Substitutions in a nanobody designed against bacteriophage lambda head decoration protein D

Target sequence: MVSPVLNERFYNGAFLVSEANGTRSRDTVLMKNTGSTDLVLDAGLVLATLTADGSAVPFDNAGTDGSETATCILYGQAIVPAGGEKRVTIVSRDAEVNASELVWADGVDDAGKAAALADLLTQGIVAR

Starting nanobody, numbered sequentially: QVQLVESGGGLVQPGGSLRLSCAASGIIGDILIMGWYRQAPGKQRELVARSYASGYIIYADSVKGRFTISRDNDKSTVYLQMNSLKPEDTAVYYCNIKWLPPGARRGDESWGQGTQVTVSS

All structures and binding outcomes here are computed predictions, not measurements.

The first mutant carries R105W in CDR3, where arginine only grazes target A20, D94, L121 and G124. It is predicted to bind more weakly than the starting design, which remains the current lead. The tryptophan packs on target D94, A95 and V126, but binder G107 loses its backbone hydrogen bond to target T122, suggesting that the bulky ring disturbs the loop.

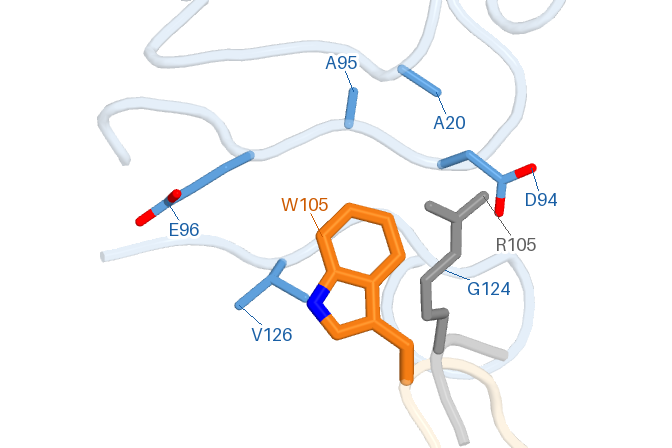
R105W near target D94, A95 and V126, with the old side chain gray, the new one orange and target residues blue. Dashes in these pictures mark polar contacts in a single prediction; the text counts only contacts that most of the models share.

D108E lengthens a CDR3 residue with no steady target contact. Complex formation is predicted to be about the same, and the substitution is not kept. Glutamate likewise makes no lasting contact, although binder I58 replaces L47 in packing on target E68.

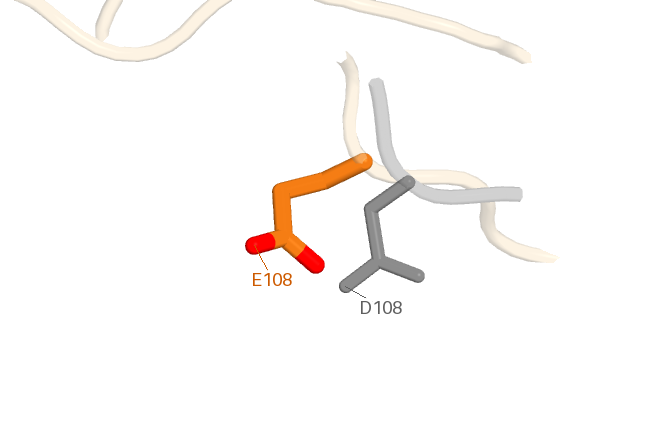
D108E, with no target residue close enough to draw.

I57T/I58K/E109V alters two CDR2 residues and one in CDR3. Only I58 reaches the target, brushing N61 and E68. The combination is expected to weaken binding greatly and is dropped. No reliable complex emerges, so contacts cannot explain the loss.

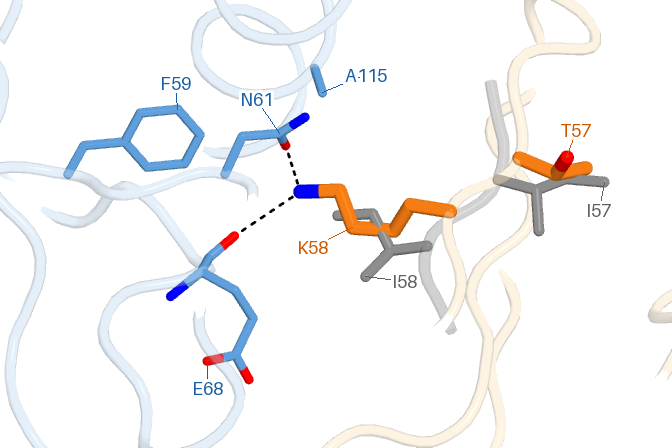
I58K and I57T, with target F59, N61 and E68.

Y56F removes the hydroxyl from a CDR2 tyrosine that hydrogen-bonds to target N61 and packs on helical A111 and A115. With this substitution, predicted affinity slips, and the lead stands. Phenylalanine packs on N61 and A115 but loses the hydrogen bond and the A111 contact. The site probably suits a ring with a polar tip.

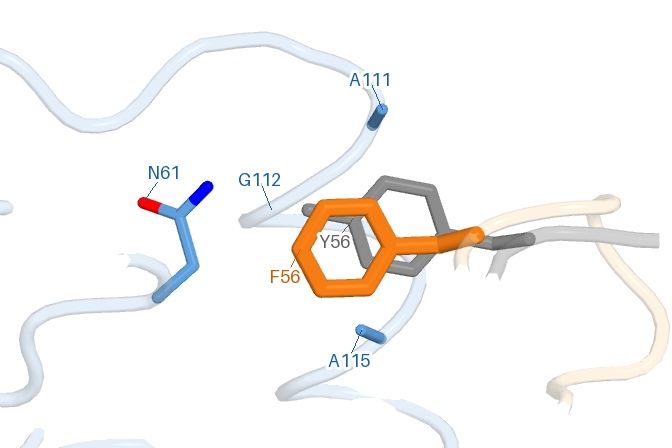
Y56F, with target N61, A111 and A115.

R106I replaces a CDR3 arginine that forms a salt bridge with target D94 and packs on Q123, while lying near the like charge of target R93. The modelled mutant associates far less readily than the current lead and is discarded. It finds no dependable pose, plausibly because a short, nonpolar side chain cannot pair with D94.

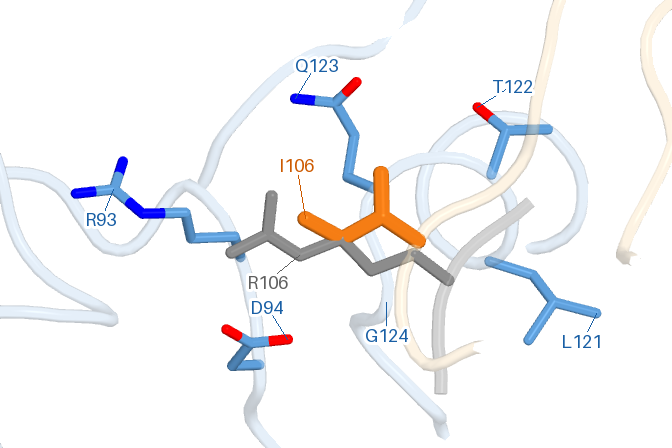
R106I, with target R93, D94 and Q123.

L32G/I33S/Y52N shrinks three binder residues. In CDR1, L32 packs on target L121, and I33 grazes A118, D119 and T122. In CDR2, Y52 lies against target A115, A118 and D119 and hydrogen-bonds to D119. In the prediction, the set seems to hurt binding severely, and it is not retained. Its placement is uncertain; lost packing on the target helix is a likely cause, though no substitution is isolated.

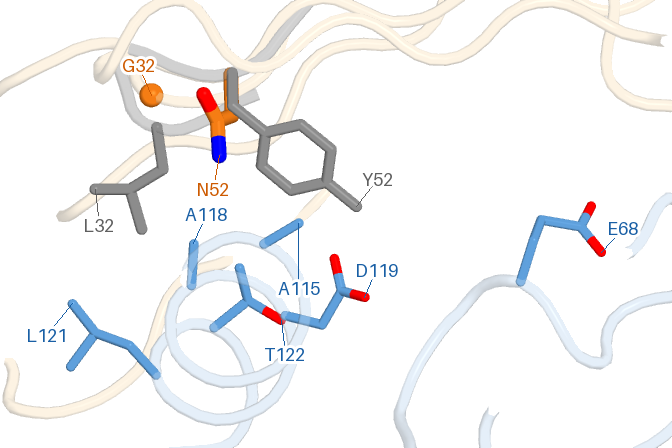
Y52N and L32G laid onto the earlier pose, with target A115, A118, D119 and L121.

R105A truncates the arginine that lightly touches target D94 and its surroundings. This mutant is predicted to show weaker binding, leaving the lead unchanged. Alanine merely skims target G124. Since both large and small neutral replacements fare worse, the positive charge near D94 may matter.

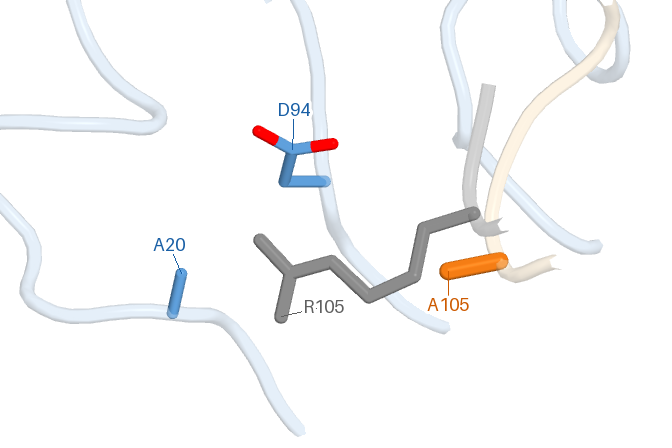
R105A, with target A20 and D94.

I58K/K98R/E109V changes the isoleucine that brushes target N61 and E68, a CDR3 lysine packed on target T122, and a glutamate without steady contact. The computed consequence is a gain in binding, and this mutant becomes the current lead. K58 hydrogen-bonds to target N61 and the E68 backbone, R98 still packs on T122, and V109 stays clear. Binder R50 gains a salt bridge to target D119, while framework E46 packs on target T64 and L47 forms a backbone hydrogen bond with it. The added polar contacts probably help, but credit cannot be divided among the substitutions.

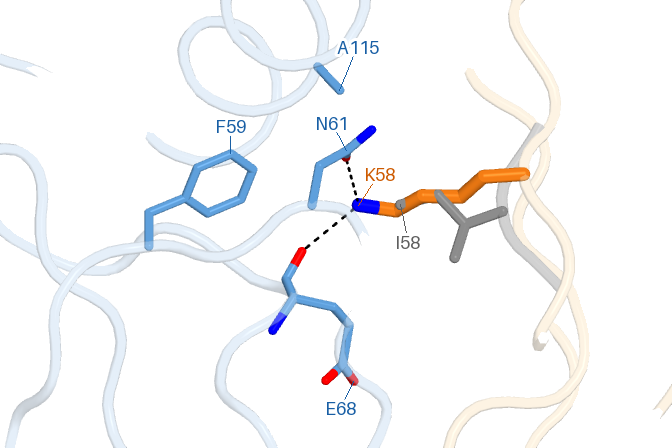
I58K, with target F59, N61 and E68.

R50N/R98K/R105Y replaces three binder arginines. R50, in CDR2, hydrogen-bonds to target T69 and the E68 backbone and pairs with D119; R98 packs on target T122; R105 grazes target D94, L121 and G124. The expectation is much weaker binding, so the lead is retained. No convincing complex forms. Asparagine cannot supply R50's salt bridge, but any of the three changes could contribute.

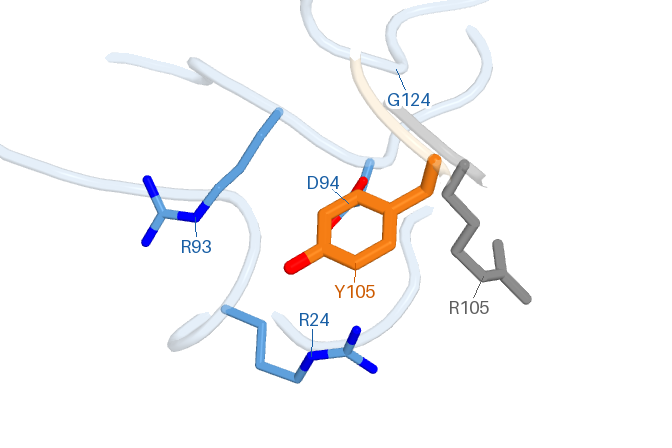
R105Y laid onto the earlier pose, with target R93, D94 and G124.

I57T is next made alone, at a CDR2 position without steady target contact. Predicted affinity climbs, and the substitution is carried forward. Threonine makes no regular contact either, so the contacts leave the gain unexplained. The lead now holds all of I57T/I58K/E109V, which fared badly without K98R, suggesting that their effect depends on position 98.

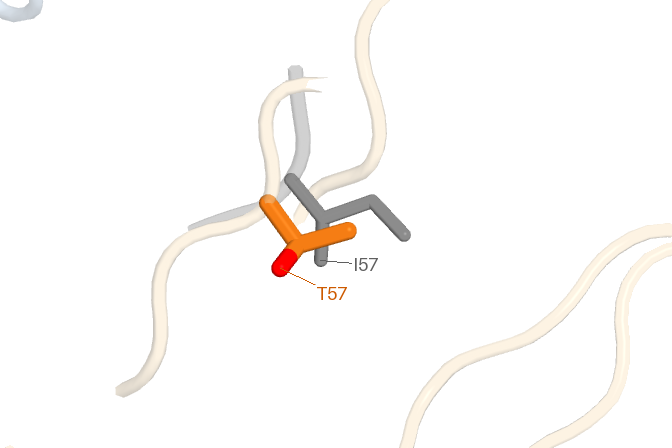
I57T, with no target residue within drawing range.

D108E is repeated on this lead, where the aspartate still has no stable partner. The mutant is predicted to associate about as readily as the current lead and is not adopted. Glutamate again finds no partner, and binder R106 loses its packing on target D94 at little apparent cost.

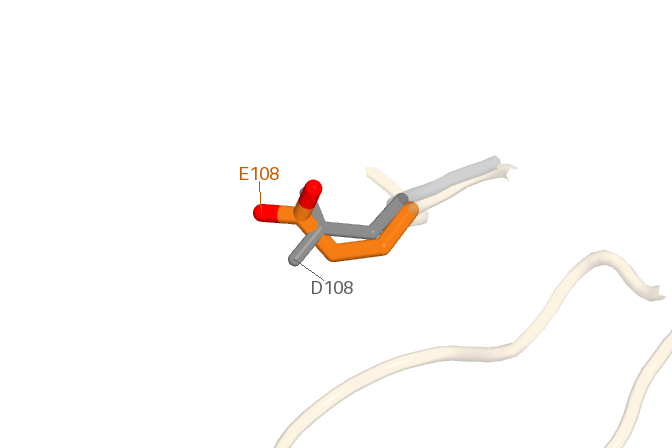
D108E, with no target residue near enough to show.

R105Y, made alone, replaces the arginine grazing target D94, A95, L121 and G124. It appears to hurt modelled binding badly and is set aside. Tyrosine packs on D94 and binder R106 gains contact with G124, but binder Y52 and R106 lose packing on target D119 and D94, respectively. As with tryptophan, the backbone bond from binder G107 to target T122 disappears. A ring here probably displaces the loop, besides removing the charge.

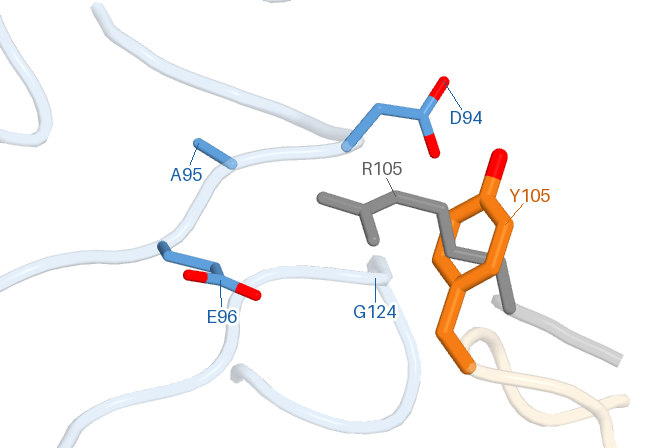
R105Y, with target D94, A95 and G124.

L32Y/Y56H/R98S alters the binder residues that contact target L121, the N61/A111/A115 patch and T122, respectively. The mutant is predicted to bind far more weakly than the current lead, which is kept. It has no well-defined pose, and disruption at any of the three sites could be responsible.

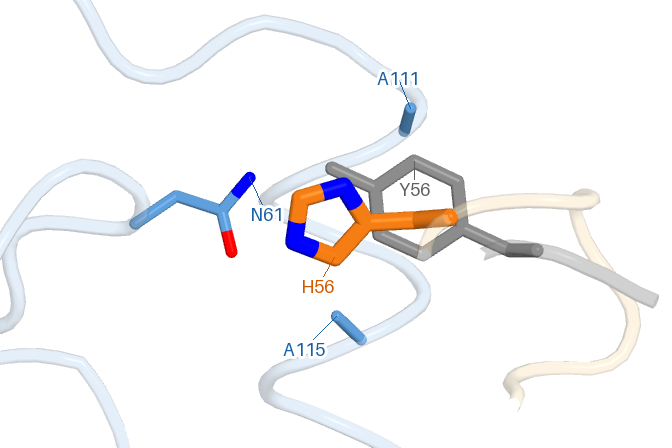
Y56H, with target N61, A111 and A115.

I33S alone replaces the CDR1 isoleucine that skims target A118, D119 and T122. The predicted effect on complex formation is a gain, making this the current lead. Serine has no steady contact, but binder R98 now hydrogen-bonds to the target D119 backbone, and binder R50 packs on target T69. The smaller side chain may give these arginines room. The earlier loss with L32G/I33S/Y52N therefore probably arose from the other two substitutions.

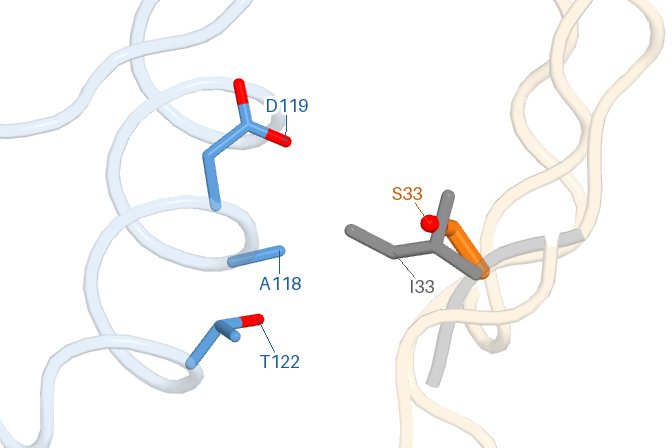
I33S, with target A118, D119 and T122.

R98K reverts an arginine that packs on target T122 and hydrogen-bonds to both T122 and the D119 backbone. It is expected to weaken binding and is not kept. Lysine trades those contacts for a salt bridge with D119, while binder R50 loses its own bridge to D119 and its hold on target T69. Lysine seems to compete with R50 for the carboxylate, whereas arginine's broader head engages the backbone and T122.

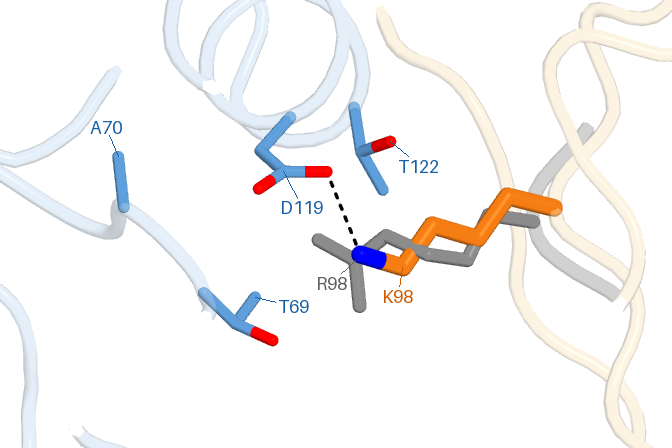
R98K, with target T69, D119 and T122.

The best design carries I33S/I57T/I58K/K98R/E109V. It has a confidently modelled interface and is predicted to bind far better than the start.

Final sequence: QVQLVESGGGLVQPGGSLRLSCAASGIIGDILSMGWYRQAPGKQRELVARSYASGYTKYADSVKGRFTISRDNDKSTVYLQMNSLKPEDTAVYYCNIRWLPPGARRGDVSWGQGTQVTVSS

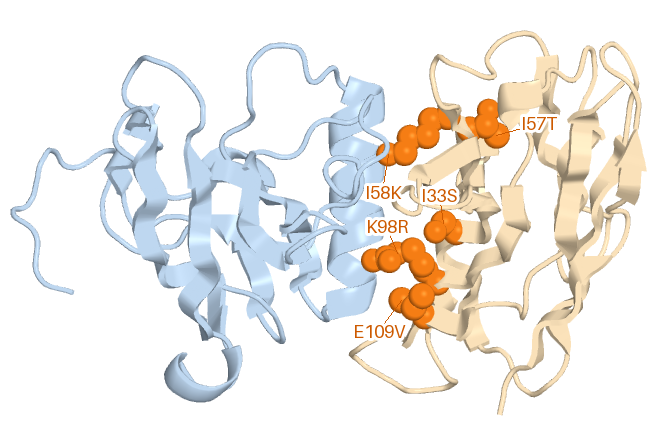
The final complex, with the target pale blue, the binder pale orange and side chains that differ from the start as orange spheres.

The predictions favor a binder that covers the target's A111–Q123 helical stretch and bonds to the neighboring loops. Binder L32 and Y52 supply nonpolar and aromatic packing on the helix, though neither is varied alone, and Y56 does better with its hydroxyl for target N61. Long, basic side chains suit the polar surroundings: binder R50 for target E68, T69 and D119, K58 for N61 and E68, R98 for T122 and the D119 backbone, and R106 for D94. Backbone hydrogen bonds from binder L47 to target T64 and from binder G107 to target T122 complete the interface.

Among binder positions with little direct contact, the predictions prefer serine at 33, threonine at 57 and arginine at 105, and accept either acidic residue at 108. They disfavor aromatic residues or alanine at 105, isoleucine at 106, phenylalanine at 56 and lysine in place of R98.